Side-chain changes in a minibinder against a Micrococcales winged helix-turn-helix protein

The site on this winged helix-turn-helix domain-containing protein from Micrococcales poses a problem of mixed chemistry. Valines and tyrosines on a helix lie among charged and polar side chains, so a binder has to cover nonpolar surface while accommodating groups that need water or a hydrogen-bonding partner.

The target sequence is: MPEDTTLHVGRCVLDPVARELTCDGEPVQLSPRELQLAHLLMSHADRVVTRREALEAVWGSAARENVLDVYIRYLRARLGADAIATARGIGYRFLG

The starting 80-residue minibinder is: MSEAEFERAMREQRRELRREAEEILADYVPDPAARRRILAELDRAYDEKVRRNRSMPVKSLQLALRSGSFDLLAELIDAQ

Structure prediction before any mutation:
């Protein structure tokens, strides 16, 4: 896997080295935690990322379950209502 | 940035974060009184953190406050 490969999913492009996200060519300002979550979801856009996977990867094993839903809600507000799909009871899939 | 401009910028962000919290709470907390109590706590915690961290660069402080507000919101929802 190329070390500096940008991620392209739908309208969104993430440069993980520069820590820059754009959607429809417009920059999206994210906090470090929001960027970690976006990076994770975009890296696995071919499948549903489970709630447990996302919580452990971004917040660690002691995370409160609700924190993921709060961050997903915010990402949708910034990226578009259809940018992230909910797989009810399972997790989330990034569509861009 | 003047002190007045700083305070206005932080109050504007607090309003934005409160709007986001209201939308989230509508999905997770059915009781309107509980939602109001949570929103009041978020506002209070935000204002206290701003007061204690006035020397931080504004952009850095605003990003930290957003993450802190989201973390607290999740905690308060879980406590319901």
């Amino acid at each position: 896997m190329p070390e500096d490969t940008t991620l392209h999913v739908g309208r969104c492009v993430l440069d993980p080295v520069a820590r820059e996200l754009t959607c429809d060519g417009e920059p999206v300002q994210l906090s470090p935690r929001e960027l970690q979550l976006a990076h994770l979801l975009m890296s696995h856009a071919d499948r549903v990322v489970t709630r447990r996977e996302a919580l452990e990867a971004v917040w660690g094993s002691a995370a409160r379950e609700n924190v993921l839903d709060v961050y997903i809600r915010y990402l949708r507000a910034r990226l578009g209502a259809d940018a992230i799909a909910t797989a009810r009871g399972i997790g989330y899939r990034f569509l861009g | 940035m003047s002190e007045a401009e700083f305070e206005r910028a932080m109050r504007e962000q607090r309003r934005e974060l409160r709007r986001e919290a209201e939308e989230i709470l509508a999905d997770y907390v059915p009781d309107p009184a509980a939602r109001r109590r949570i929103l009041a706590e978020l506002d209070r915690a935000y204002d206290e953190k701003v007061r204690r961290n006035r020397s931080m660069p504004v952009k850095s402080l605003q990003l930290a406050l957003r993450s802190g507000s989201f973390d607290l919101l999740a905690e308060l929802i879980d406590a319901q």

All structures and binding outcomes described here are computed, and none has been measured. Target residues are labeled as such, and all others belong to the binder. At the start, helix 1 lays E20 against target Y74 and I24 against target V70 and R73, while helix 3 runs from target Q29 past the tyrosines to target R64. Each variant is made from, and compared with, the working design, meaning the best one so far.

D27Y, in helix 1, is predicted to be strongly deleterious. The aspartate only grazes target R73, and the tyrosine variant cannot be placed reliably on the target. A small acid may suit the neighborhood of that arginine better than a bulky neutral ring.

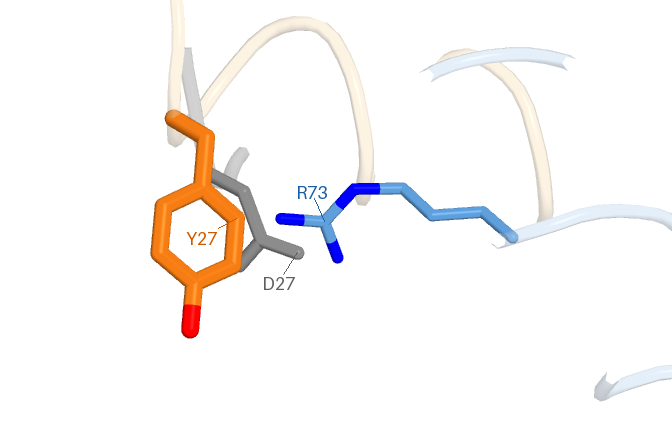
D27Y beside target R73, with the old side chain in gray, the new one in orange and the target in blue. Dashes in these pictures mark polar contacts in a single prediction; a bond that most other predictions lack is treated as absent in the text.

F70L, in helix 3, ranks far worse. The phenylalanine rests on target V70, Y71 and Y74, whereas leucine yields no dependable model of the complex. In this background, the smaller side chain may fill the patch too poorly.

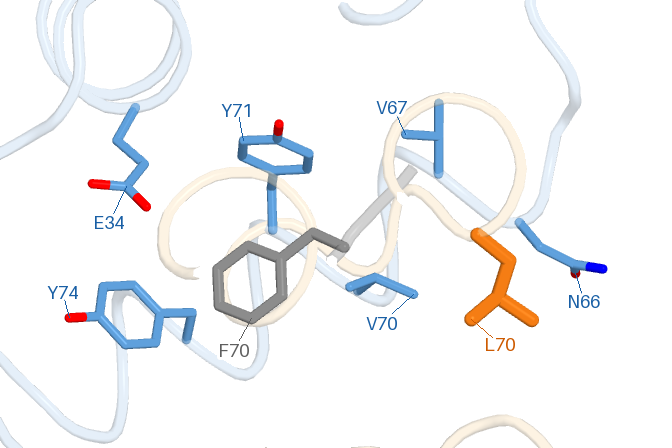
F70L laid onto the earlier design's pose, with target V70, Y71, Y74 and their neighbors.

With Y28F in helix 1, predicted affinity is lower. The change removes the hydroxyl that allows a hydrogen bond to target D69, and the binder's placement becomes uncertain. That bond plausibly helps to position the starting design.

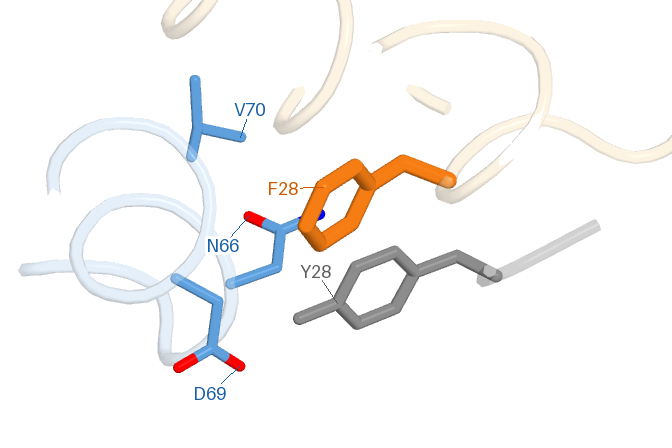
Y28F with target N66, D69 and V70.

S67D, in helix 3, is strongly favored by the calculation and enters the working design. Serine hydrogen-bonds to target S31. Aspartate keeps that bond, adds others to target Y71 and the backbone of target R33, and lies against both residues. Elsewhere, A74 gains a backbone hydrogen bond to target N66, and D71 loses its bond to target Y71. A carboxylate suits the exposed backbone amides at the start of a helix, which probably outweighs the like charge of nearby target E34.

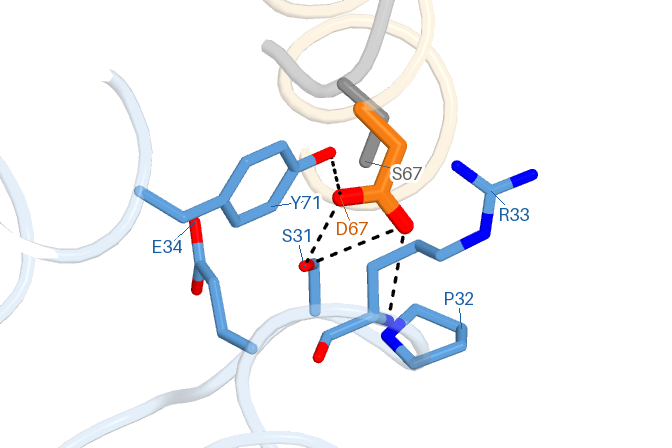
S67D with target S31, P32, R33, E34 and Y71.

Predicted affinity is much lower with I24S. Isoleucine covers target V70 and R73, while the serine variant has no reliable placement. A short polar side chain is probably a poor substitute for that nonpolar contact.

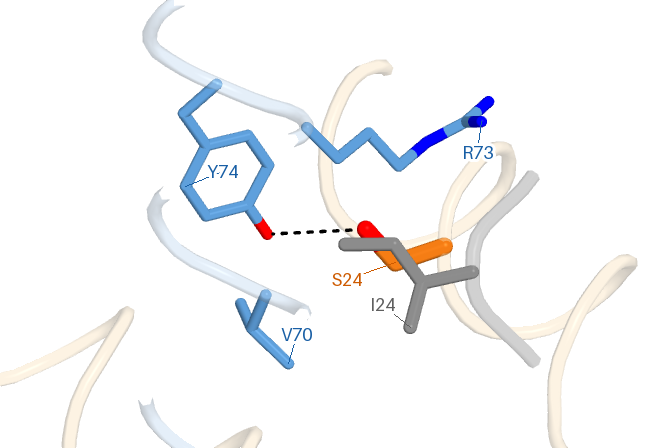
I24S with target V70, R73 and Y74.

F70L, now alongside D67, is predicted to bind much worse. Leucine keeps contact with target Y71 and Y74 but does not reach target V70. The hydrogen bonds from Y28 to target D69 and from A74 to target N66 disappear, and new ones to target W59 and Y71 apparently do not compensate.

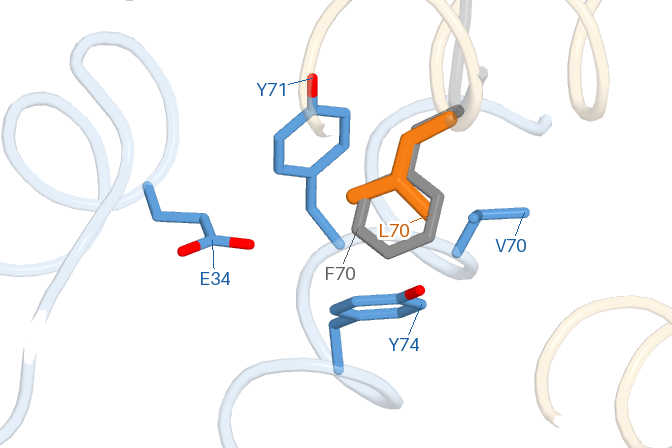
F70L with target E34, V70, Y71 and Y74.

The variant combining A21L and F70L ranks better, and both changes are carried forward. Position 21, in helix 1, has no persistent target contact as either residue. L70 again gives up target V70 while keeping both tyrosines. E20 gains a hydrogen bond to target Y74, I24 shifts from target V70 to Y74, and Y28 loses its bond to target D69. Because F70L alone is disfavored in the same background, A21L makes the difference, perhaps by adjusting the packing between the binder's helices. Its effect without F70L is untested.

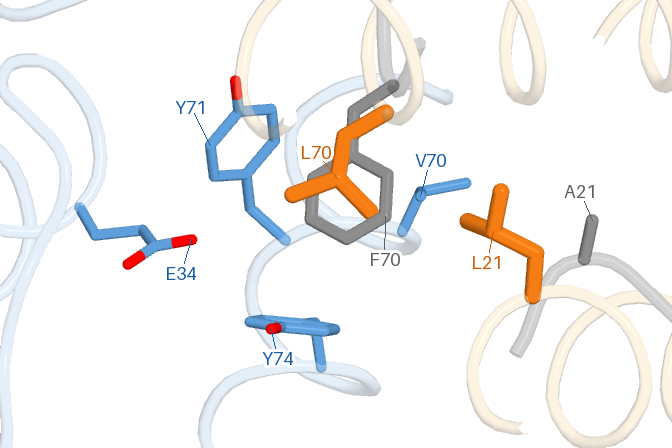
F70L and A21L with target E34, V70, Y71 and Y74.

In this new background, I24S is disfavored by the calculation. Serine retains isoleucine's contacts with target R73 and Y74 and hydrogen-bonds to both, but R66 loses its bonds to target Y74 and the target Q29 backbone. The added polar contacts seem not to repay those losses and the smaller nonpolar surface.

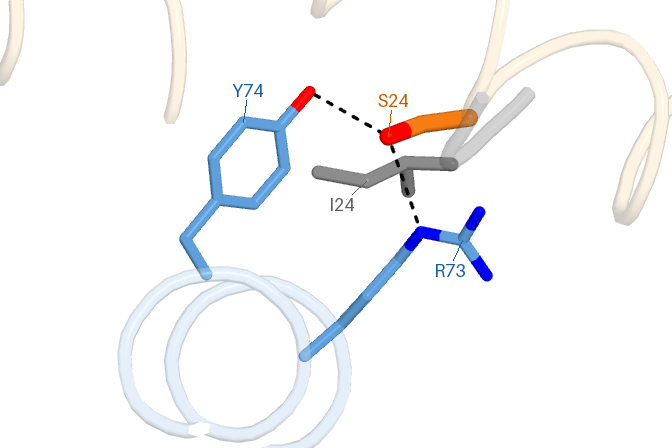
I24S with target R73 and Y74.

I77T, near the end of helix 3, is predicted to be deleterious. Isoleucine brushes target N66 and V70, and threonine only the former. Such light contacts explain little, though threonine's lower hydrophobicity and weaker preference for helices may matter.

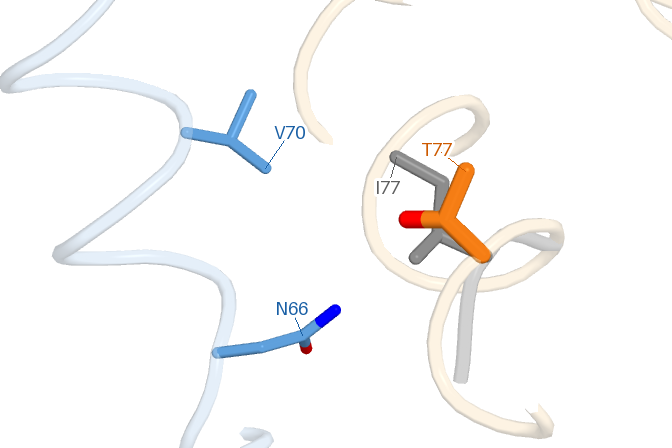
I77T with target N66 and V70.

The L70R variant ranks far worse. Leucine sits on target Y71 and Y74, whereas arginine gives no trustworthy model of the complex. Burying a charge on this largely nonpolar patch is likely to be costly.

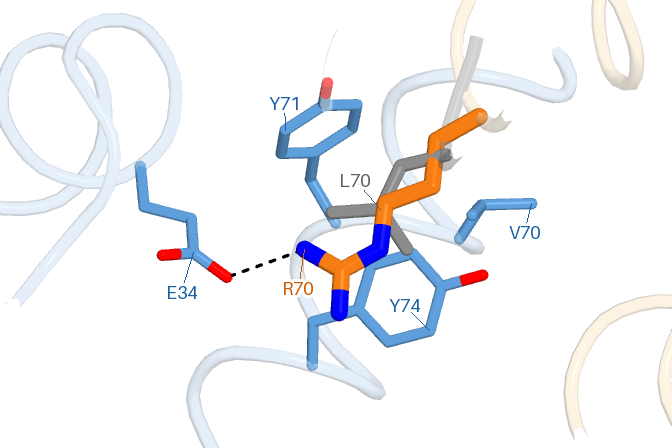
L70R with target E34, V70, Y71 and Y74.

Together, L63I and D78R in helix 3 are predicted to be strongly deleterious. At position 63, isoleucine keeps leucine's contact with target S31 but exchanges target Q29 for P32. At position 78, the side chain still touches target R64 but now shares its positive charge. D67 also stops resting on target R33. Either charge repulsion or altered packing could be responsible, and this variant does not separate them.

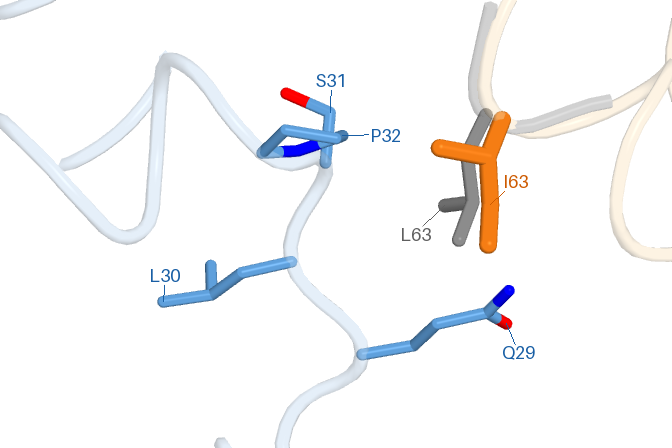
L63I with target Q29, L30, S31 and P32.

L70W is heavily disfavored by the calculation. Leucine's fit against the target tyrosines gives way to an uncertain binding geometry. The indole ring is probably too large for the space, suggesting that hydrophobicity alone is insufficient here.

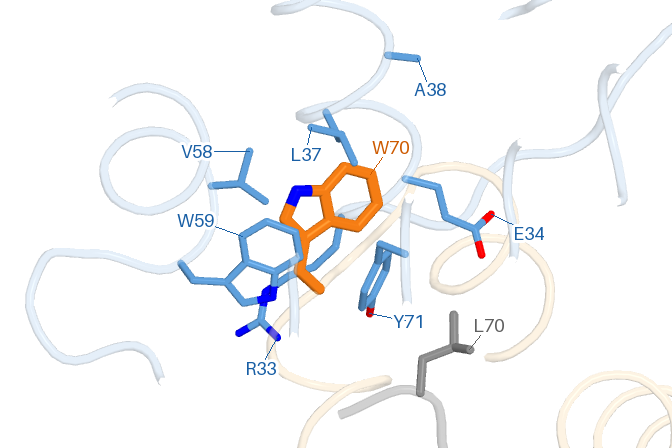
L70W laid onto the earlier design's pose, with target R33, E34, L37, A38, V58, W59 and Y71.

With I24F, predicted affinity is far lower. Phenylalanine keeps the contacts with target R73 and Y74 and adds target V70, so the contacts do not account for the result. The larger ring may disturb the seating of helix 1.

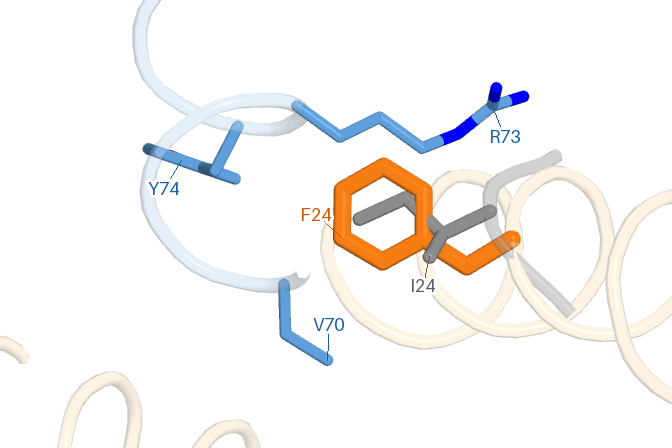
I24F with target V70, R73 and Y74.

The variant carrying L70N and D78Q is predicted to bind much worse. Asparagine touches target V70 as well as both tyrosines, and glutamine stays against target R64, while R66 loses its hydrogen bond to target Y74. A polar amide on the nonpolar patch is a plausible cause, although neither change is tested alone.

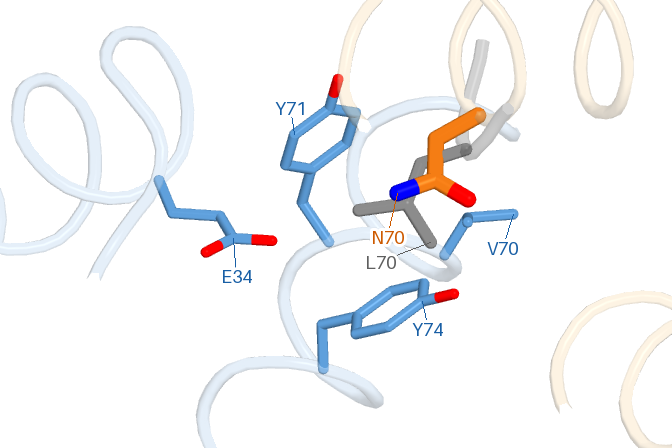
L70N with target E34, V70, Y71 and Y74.

A74L, in helix 3, ranks far worse. Alanine nestles against target N66, V67 and V70 and makes a backbone hydrogen bond to target N66. With leucine, the binder has no well-defined position on the target, presumably because this close approach leaves little room beyond a methyl group.

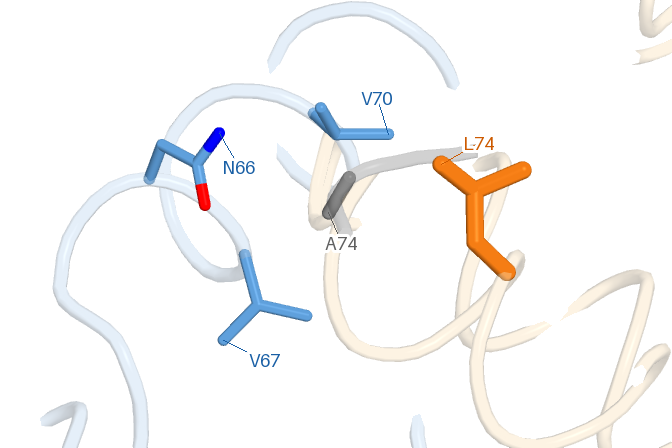
A74L laid onto the earlier design's pose, with target N66, V67 and V70.

D78A is predicted to be beneficial and joins the working design. Both residues lie against target R64, and the salt bridge that aspartate makes in the starting design is already absent. The contacts therefore offer no explanation, although alanine's strong preference for helices may steady the end of helix 3.

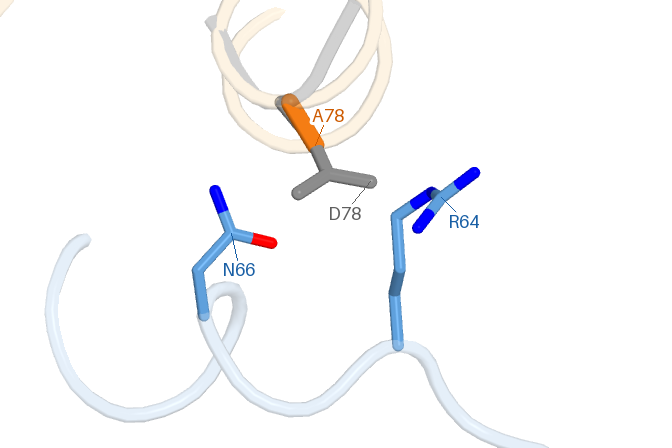
D78A with target R64 and N66.

Next to A78, I77T ranks worse. Isoleucine's slight contacts with target N66 and V70 are replaced by a hydrogen bond to target N66. E20 also gains a salt bridge with target R78, and L73 meets target V70. These gains may be outweighed by a loss of nonpolar character or helix stability.

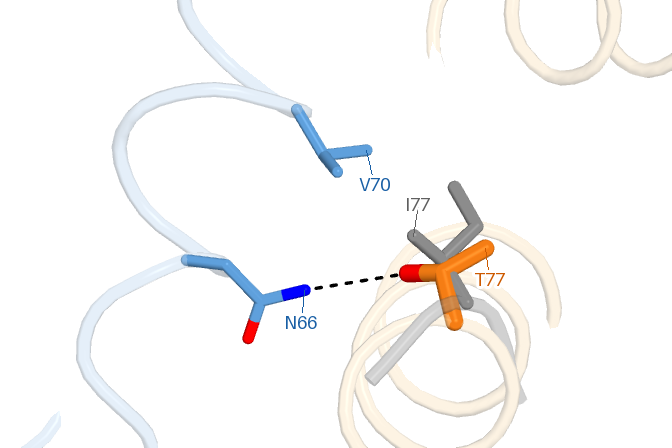
I77T with target N66 and V70.

R66Y, in helix 3, is predicted to be highly deleterious. Arginine forms a salt bridge with target E34, hydrogen-bonds to target Y74 and the target Q29 backbone, and lies along the tyrosine. The variant cannot be modeled on the target with confidence. A rigid, neutral ring probably cannot reproduce this network, even though it removes a like charge near target R78.

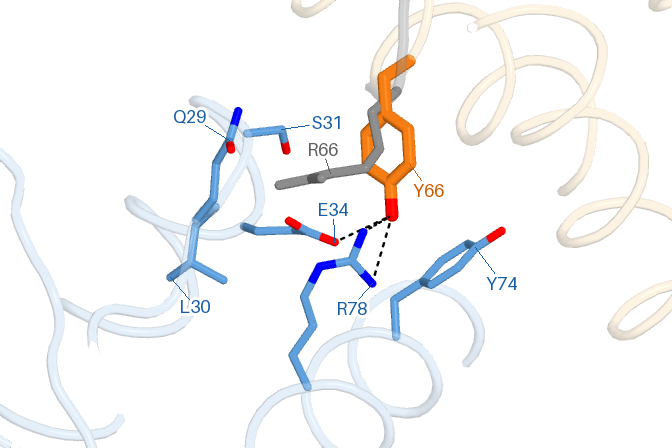
R66Y with target Q29, L30, S31, E34, Y74 and R78.

The best design overall carries A21L, S67D, F70L and D78A. It ranks far better than the starting design, and its interface is predicted with confidence.

Its sequence is: MSEAEFERAMREQRRELRRELEEILADYVPDPAARRRILAELDRAYDEKVRRNRSMPVKSLQLALRDGSLDLLAELIAAQ

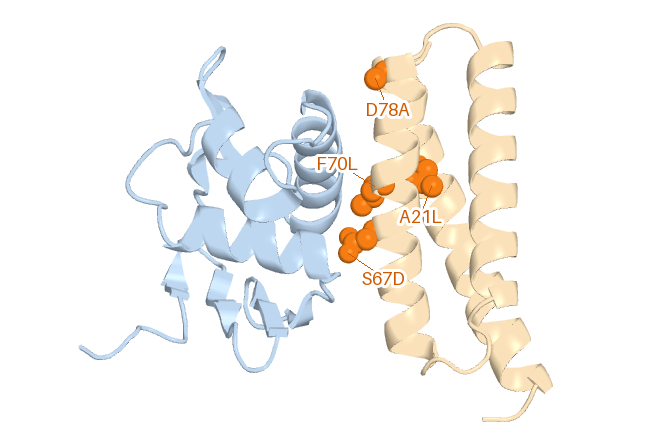
The whole final complex, with the target in pale blue, the binder in pale orange and the side chains that differ from the start as orange spheres.

The predictions favor a binder whose helix 3 pairs a polar anchor with closely fitted nonpolar contacts. The anchor is an arginine at 66, reaching target Q29, E34 and Y74, and an aspartate at 67, bonding to target S31, Y71 and the R33 backbone. Position 70 calls for a moderately sized hydrophobic side chain on the target tyrosines, with leucine preferred to the original phenylalanine only when leucine at 21 accompanies it. Alanine is favored at 74 and 78. Helix 1 supports the interface with E20 on target Y74, isoleucine at 24 against target R73 and Y74, and aspartate at 27, which forms a salt bridge with target R73 in the best design.

The predictions disfavor arginine or tryptophan at 70, added bulk at 74, serine or phenylalanine at 24, tyrosine at 27 or 66, threonine at 77 and, at least in the starting design, loss of the Y28 hydroxyl. Additional hydrogen bonds do not by themselves raise predicted affinity, and at 24 and 77 the calculation prefers isoleucine to the polar residues that make them.